# Mutating a nanobody against a bacterial sporulation protein

The target is a bacterial sporulation protein.

Target sequence: MDRRPCITEIYDLLYRLGVTANYTGFFHAACAVSLCAEQPDRLLLVTKWLYPEVAKQYNTNWKAVERNLRTVGCIIWRENRPLLEQLARRSLDRRPCTAQLLAILSAGLLSPLGAAG

Starting nanobody, numbered sequentially along the chain: QVQLVESGGGMVQPGGSLRLSCAASGFTFGTLLASWVRRAPGKGPEWVSSIYVINDKILYADSVKGRFTISRDNAKNTLYLQMNSLKPEDTALYYCAKLDLDSPSNGFDWGQGTQVTVSS

Predicted structure:
């Protein structure tokens, strides 16, 4: 059975990246990462599949989720780009879009820091 | 930009096998996720399989698990889909899709597709 991250592991990662629970987007991002780690097909059509599913869980709309996840990406880029680059296993020339961010975070949770590539 | 070209499709009988290839050309920088997606006539896209390239984690749709195998060859910049025990319901246009770090804000680059037809 493939190991899946539990929600507390996702929360810890977001905190280490500079995102705290006083941002509404913290919970949206944790939910999004959990869904993508379970089924990566949601990354193929984020506006059709991912954002509406997160929005349903938090009684909001998909555009609010999109905005909040973009803000989380901006926070991470500002607060801890070095850790984000470690998770991506390369330097990053520009801030990732939301789909790229979620792919990096999902893969990082399955391959803890310090593991050889 | 990155160009993706699928090949290896064709007509086979039920129970047969095909191997699809997706060759990437142009500049590919920092692939994060590589996927196969299929589209049957009159239907929307259906996800088939993905590789998280960072850690080589592989995932399959339940409908193909055990029958299909995704793989890649980094030296050739090529993604593969080995399809065994094919069924008529596998008939579709098969696309590869890649999410790279230098992708546009919409995310994925897509190929034009290769047709797979499974019929008696």
């Amino acid at each position: 059975m493939d190991r899946r991250p539990c929600i507390t592991e996702i929360y810890d990662l977001l905190y280490r990246l500079g995102v705290t629970a006083n941002y509404t987007g913290f919970f949206h991002a944790a939910c999004a990462v959990s869904l993508c780690a379970e089924q990566p097909d949601r990354l193929l059509l984020v506006t059709k599949w991912l954002y509406p599913e997160v929005a349903k869980q938090y009684n909001t709309n998909w555009k609010a989720v999109e905005r909040n996840l973009r803000t989380v990406g901006c926070i991470i880029w500002r607060e801890n780009r070095p850790l984000l680059e470690q998770l991506a296993r390369r330097s990053l020339d520009r801030r990732p879009c939301t789909a790229q961010l979620l792919a990096i975070l999902s893969a990082g949770l399955l391959s803890p820091l310090g593991a050889a590539g | 930009q990155v160009q993706l070209v699928e090949s290896g499709g064709g007509m086979v009988q039920p129970g047969g096998s095909l191997r699809l290839s997706c060759a990437a050309s142009g500049f590919t920088f920092g692939t994060l996720l590589a996927s196969w997606v299929r589209r049957a006539p009159g239907k929307g896209p259906e996800w088939v399989s993905s590789i998280y390239v960072i850690n080589d984690k592989i995932l399959y749709a339940d409908s193909v698990k055990g029958r299909f195998t995704i793989s890649r060859d980094n030296a050739k910049n090529t993604l593969y889909l080995q399809m065994n025990s094919l069924k008529p319901e596998d008939t579709a246009l098969y696309y590869c899709a890649k999410l790279d770090l230098d992708s546009p804000s919409n995310g994925f680059d897509w190929g034009q597709g290769t047709q797979v037809t499974v019929s008696s």

All structures and outcomes here are computational predictions, and none has been checked by experiment.

## Round 1: G30Q

G30Q, in CDR1, leaves predicted binding unchanged. The glycine only grazes target R90, whereas glutamine lies against it and forms a hydrogen bond. Elsewhere, the backbone of binder S103 gains a hydrogen bond to target R94, but binder D102 approaches the like-charged target D93. Binder L32 also loses contact with target A103, and binder L101 loses its backbone hydrogen bond to target Q100. These gains and losses may cancel, and the starting sequence remains the working design.

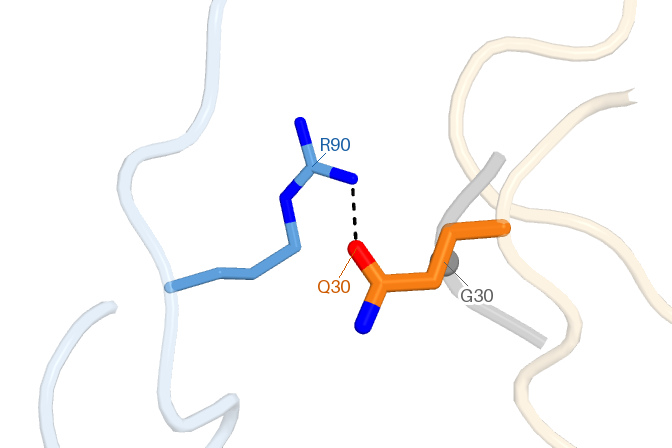
G30Q beside target R90, with the old side chain in gray, the new one in orange and the target in blue. Each close-up shows one of several predicted models, with close polar atoms joined by dashes; only those that persist from model to model count as bonds in the text.

## Round 2: S105T

With S105T in CDR3, the modelled interface is about as good as before. Serine makes only glancing contact with target C97, and so does threonine. The added methyl group finds no new partner, and S105 stays.

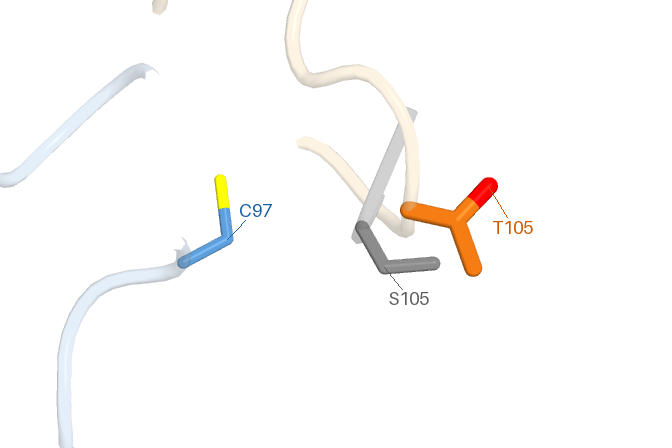
S105T shown with target C97.

## Round 3: K57V

K57V, in CDR2, is predicted to stabilize the complex. The lysine rests against target D2 and L110 and forms a salt bridge with D2. Valine gives up D2 altogether and keeps the contact with L110.

A short, branched hydrocarbon is a natural neighbor for a leucine in a helix. D2 lies in a loop at the start of the target chain, where a salt bridge may return too little to pay for restraining and partly desolvating a flexible lysine. K57V enters the working design.

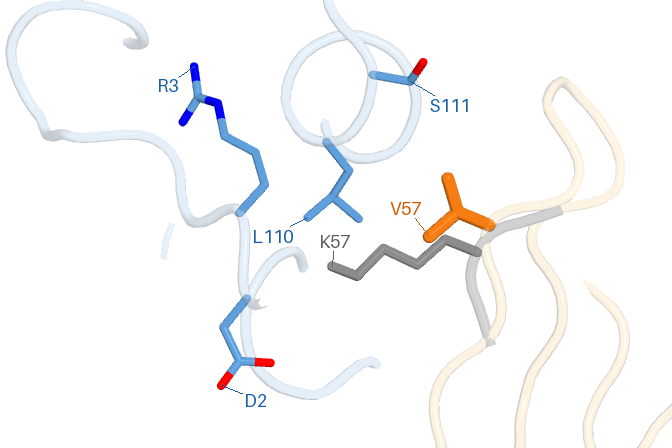
K57V among target D2, R3, L110 and S111.

## Round 4: I58T

Predicted binding holds steady after I58T. Neither isoleucine nor threonine makes a lasting target contact from this CDR2 position, which probably explains why the change in polarity matters so little. Binder W47 picks up a contact with target Q39 without evident benefit. The mutation is set aside.

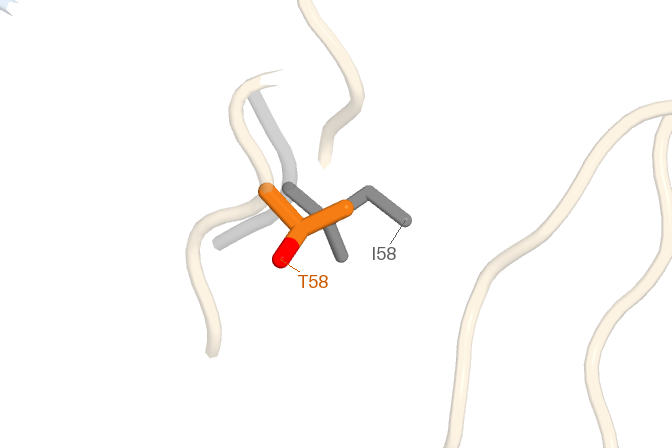
I58T, with no target residue near enough to be drawn.

## Round 5: L99N

L99N, in CDR3, is predicted to diminish binding. Leucine sits against A99 and Q100 in a target helix, while asparagine only brushes these residues and target A103. The two side chains have similar branching, but the amide is smaller and polar, so the likely cost is lost hydrophobic packing against the helix. The working design keeps L99.

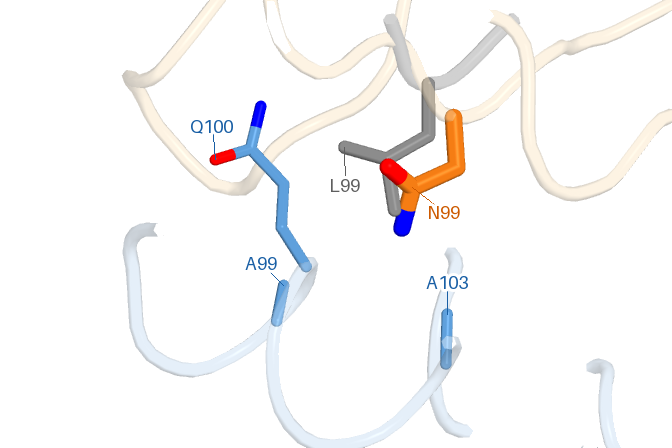
L99N facing target A99, Q100 and A103.

## Round 6: D100M

The CDR3 mutation D100M makes no appreciable difference to predicted binding. This position hydrogen-bonds to target Q100 through its backbone, and methionine preserves the bond, which may be why such a different side chain is tolerated. Binder Y52 loses its hydrogen bond to the backbone of target C36 and its contact with target P40, at no apparent net cost. D100 is retained.

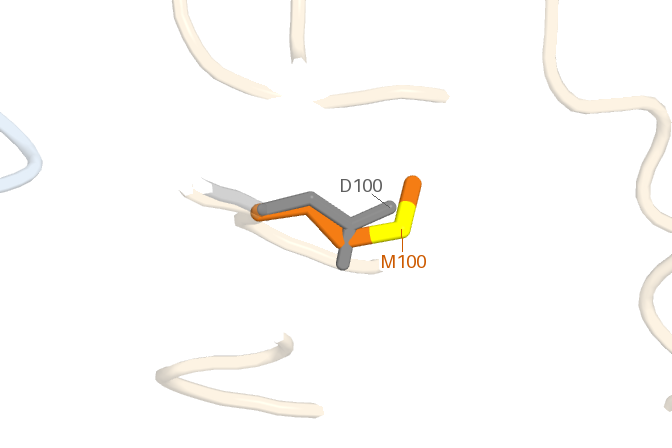
D100M, with no target residue within drawing range.

## Round 7: D102E

After D102E, also in CDR3, predicted binding is unchanged. Aspartate skims target R94 and Q100, and the longer glutamate skims only R94, so the extra reach yields no salt bridge. Binder Y52 again loses its links to target C36 and P40. The mutation is not carried forward.

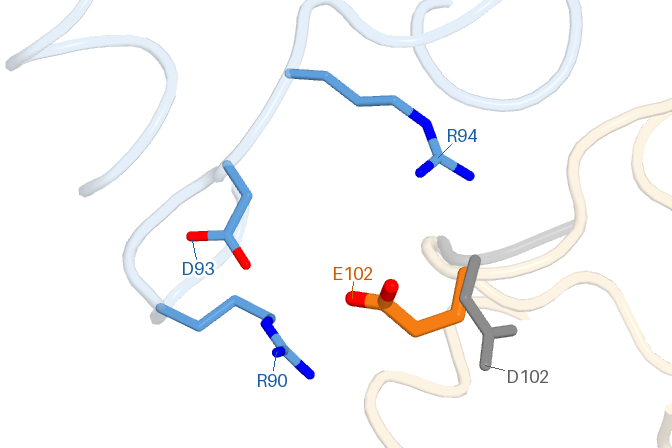
D102E near target R90, D93 and R94.

## Round 8: N106R

N106R is predicted neither to stabilize nor to destabilize the complex. The CDR3 asparagine leans on target C97. Arginine keeps that contact and adds a hydrogen bond to the backbone of target R95, but it also brings a positive charge close to target R94, and the repulsion may offset the new bond. Binder Y52 loses contact with target P40 as well. N106 stays.

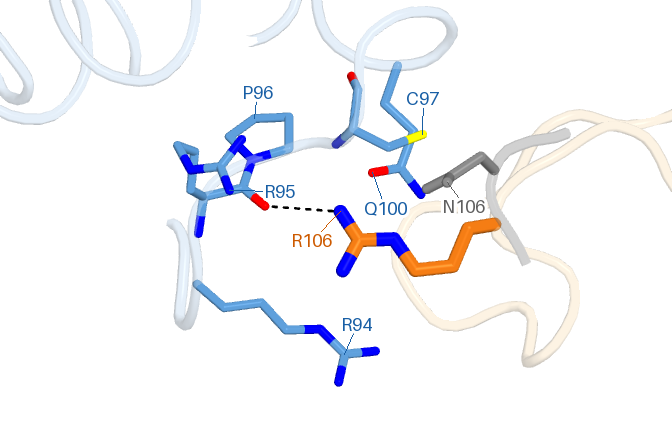
N106R alongside target R94, R95, P96, C97 and Q100.

## Round 9: G30A

G30A has a neutral effect on the modelled interface. Like glycine, alanine makes only marginal contact from CDR1 to target R90. Farther away, binder W47 gains a contact with target Q39, while binder Y52 loses its hydrogen bond to target C36 and its contact with target P40. The working design keeps the glycine.

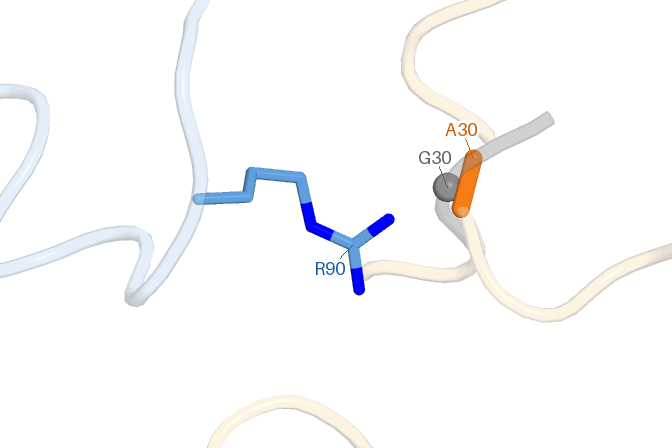
G30A next to target R90.

## Round 10: S103T

Predicted binding stays level with S103T in CDR3. The backbone at this position hydrogen-bonds to target R94 when the residue is serine and to target Q100 when it is threonine. The exchange of partners appears to be an even trade, and S103 remains.

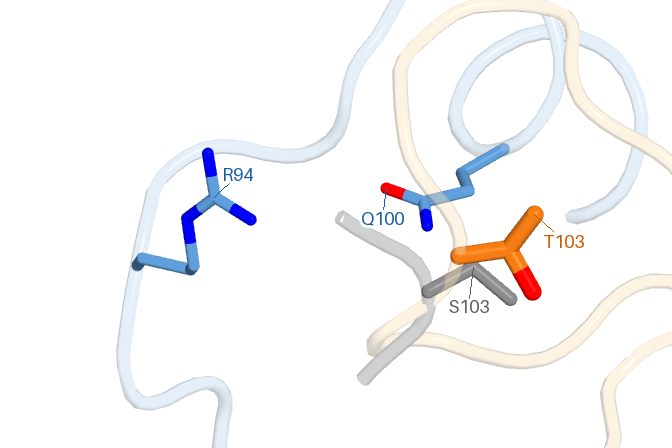
S103T with target R94 and Q100.

## Round 11: S105H

S105H leaves predicted binding where it was. Serine's faint contact with target C97 disappears, and histidine finds no consistent partner in its place. Together with the threonine result, this suggests that binder position 105 contributes little to the interface. The histidine is not adopted.

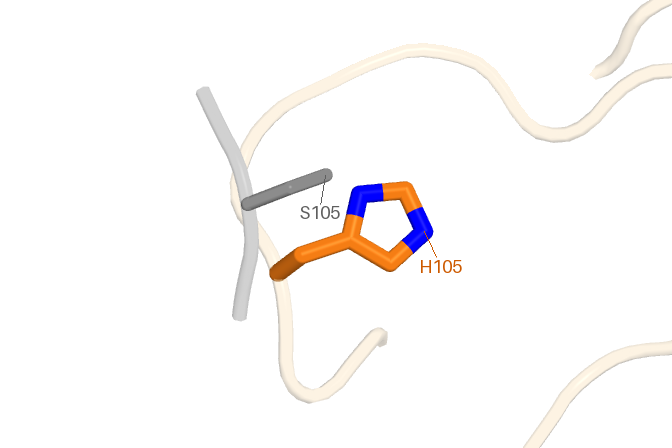
S105H, with no target residue close enough to show.

## Round 12: L59M

With L59M in CDR2, the modelled interface neither improves nor deteriorates. Leucine and methionine both rest on the ring of target P40. They are nonpolar and similar in size, so either seems able to cover this spot. L59 is kept.

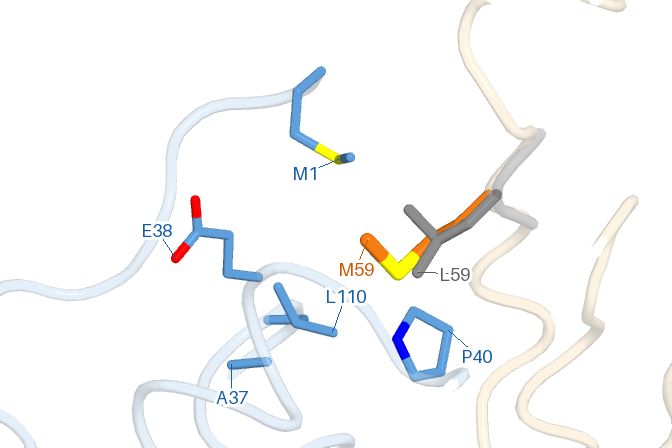
L59M near target M1, A37, E38, P40 and L110.

## Round 13: F108A

F108A, late in CDR3, is predicted to boost binding by a large margin. Phenylalanine contacts target L43 and L44. Alanine gives up L43, stays against L44 and forms a hydrogen bond from its own backbone to that of L44.

The surrounding contacts shift too. Binder Y52 now reaches target L43, and in the framework, binder W47 meets target Q39 and binder K65 forms a salt bridge with target D2. Binder L32 loses target I104, and Y52 loses its hydrogen bond to the backbone of target C36.

An aromatic ring looks well suited to a pair of leucines, but here its bulk may keep the nanobody from settling against the target helix. The gain belongs to this mutation, although it cannot be assigned to any single new contact. The working design becomes K57V/F108A.

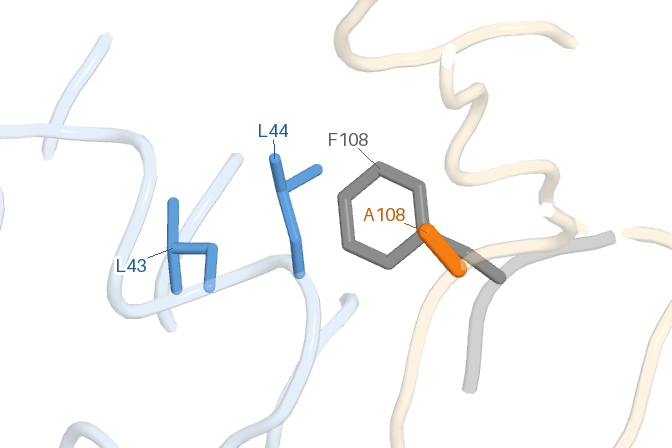
F108A beside target L43 and L44.

## Round 14: T31I

T31I, in CDR1, produces no real shift in predicted binding. Neither residue engages the target consistently. A salt bridge appears elsewhere, between binder D102 and target R94, and the contacts do not explain why it brings no gain. T31 stays.

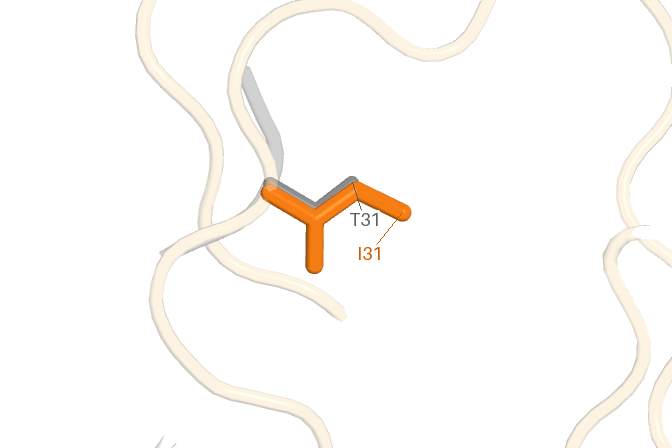
T31I, with no target residue near enough to appear.

## Round 15: G30A

G30A, now made alongside K57V/F108A, again leaves predicted binding unchanged. Contact with target R90 is slight for both glycine and alanine. Binder Y52 recovers its hydrogen bond to the backbone of target C36, while binder K65 loses its salt bridge with target D2. That loss is tolerated, which suggests the bridge is not the main source of the gain from F108A. The alanine is left out.

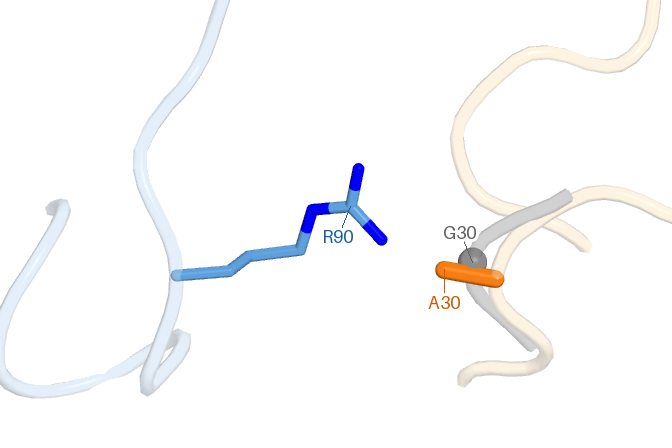
G30A shown with target R90.

## Round 16: Y52F

With Y52F in CDR2, the modelled interface improves. Both rings touch the same target residues: P40, L43, A103, S106, A107 and L110. Nearby, binder L33 gains a contact with target L44 as binder S35 loses one.

The mutation removes only a hydroxyl group, and in the working design Y52 already lacks its earlier hydrogen bond to target C36. A plausible reading is that an unpaired hydroxyl is costly in this largely nonpolar site, and phenylalanine fills the space without that cost. Y52F joins the working design.

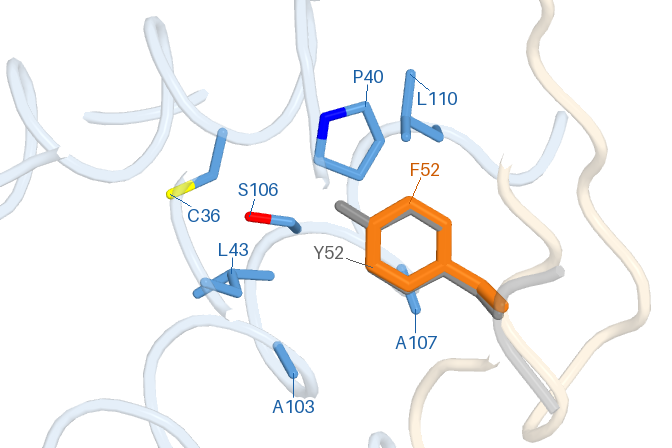
Y52F surrounded by target C36, P40, L43, A103, S106, A107 and L110.

## Round 17: L101F

Predicted binding is essentially the same after L101F in CDR3. Leucine lies against target loop residues R90 and L92, and its backbone hydrogen-bonds to target Q100. Phenylalanine keeps all of this and also reaches target A88 and I104. New backbone hydrogen bonds run from binder F29 to target R90 and from binder S103 to target Q100. The contacts alone do not account for the lack of improvement, and L101 is retained.

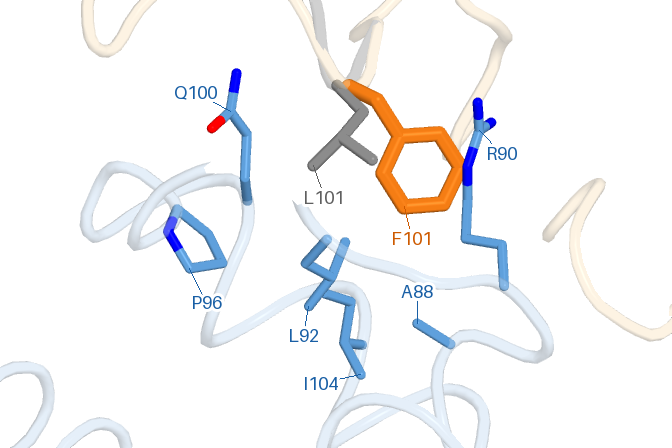
L101F among target A88, R90, L92, P96, Q100 and I104.

## Final design: Y52F/K57V/F108A

The best design overall carries Y52F/K57V/F108A. Its predicted binding is greatly improved over that of the starting nanobody, and its interface is modelled with confidence.

Final sequence: QVQLVESGGGMVQPGGSLRLSCAASGFTFGTLLASWVRRAPGKGPEWVSSIFVINDVILYADSVKGRFTISRDNAKNTLYLQMNSLKPEDTALYYCAKLDLDSPSNGADWGQGTQVTVSS

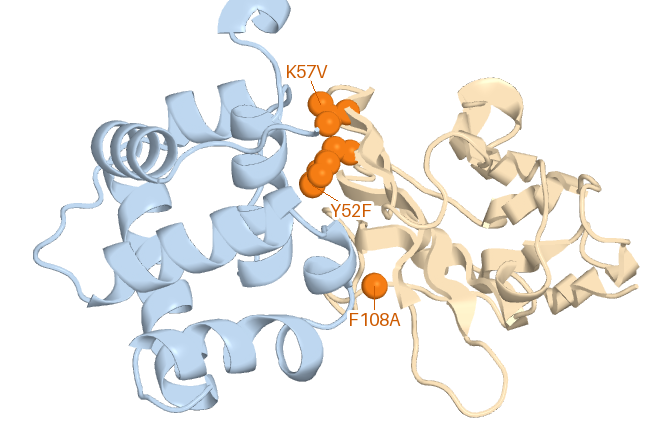
The whole final complex, with the target in pale blue, the binder in pale orange and the side chains of Y52F/K57V/F108A as orange spheres.

## What this target wants from a binder

The predictions favor nonpolar side chains of suitable size against two helical patches of the target, one around P40, L43 and L44 and the other running from A99 to L110. Binder position 52 spans both and does better with a plain aromatic ring than with tyrosine. On the first patch, binder L33, W47, S50 and L59 cover target P40, with methionine an equal alternative at 59, while binder L33, A97, A108 and W110 gather around target L44. Position 108 strongly favors small alanine over phenylalanine. Its contact with L44 persists in the final model, although the backbone hydrogen bond seen earlier does not.

On the second patch, the models favor leucine at binder position 99 against target A99, and compact valine at 57 against target L110. Binder L32 and I54 add nonpolar cover, and binder N55 hydrogen-bonds to the backbone of target A107. The backbones of binder residues 100 and 101 hold target Q100 with each of the side chains tried.

The predictions argue against a polar amide at binder position 99, a bulky ring at 108, and keeping lysine at 57 for the sake of its salt bridge. The mutations tried at binder positions 30, 31, 58, 102, 103, 105 and 106 make little difference, even when they add hydrogen bonds to the target's loop arginines. Extra contacts alone are a poor guide here, since every predicted gain comes from a smaller side chain at a position already touching the target's nonpolar helical surface.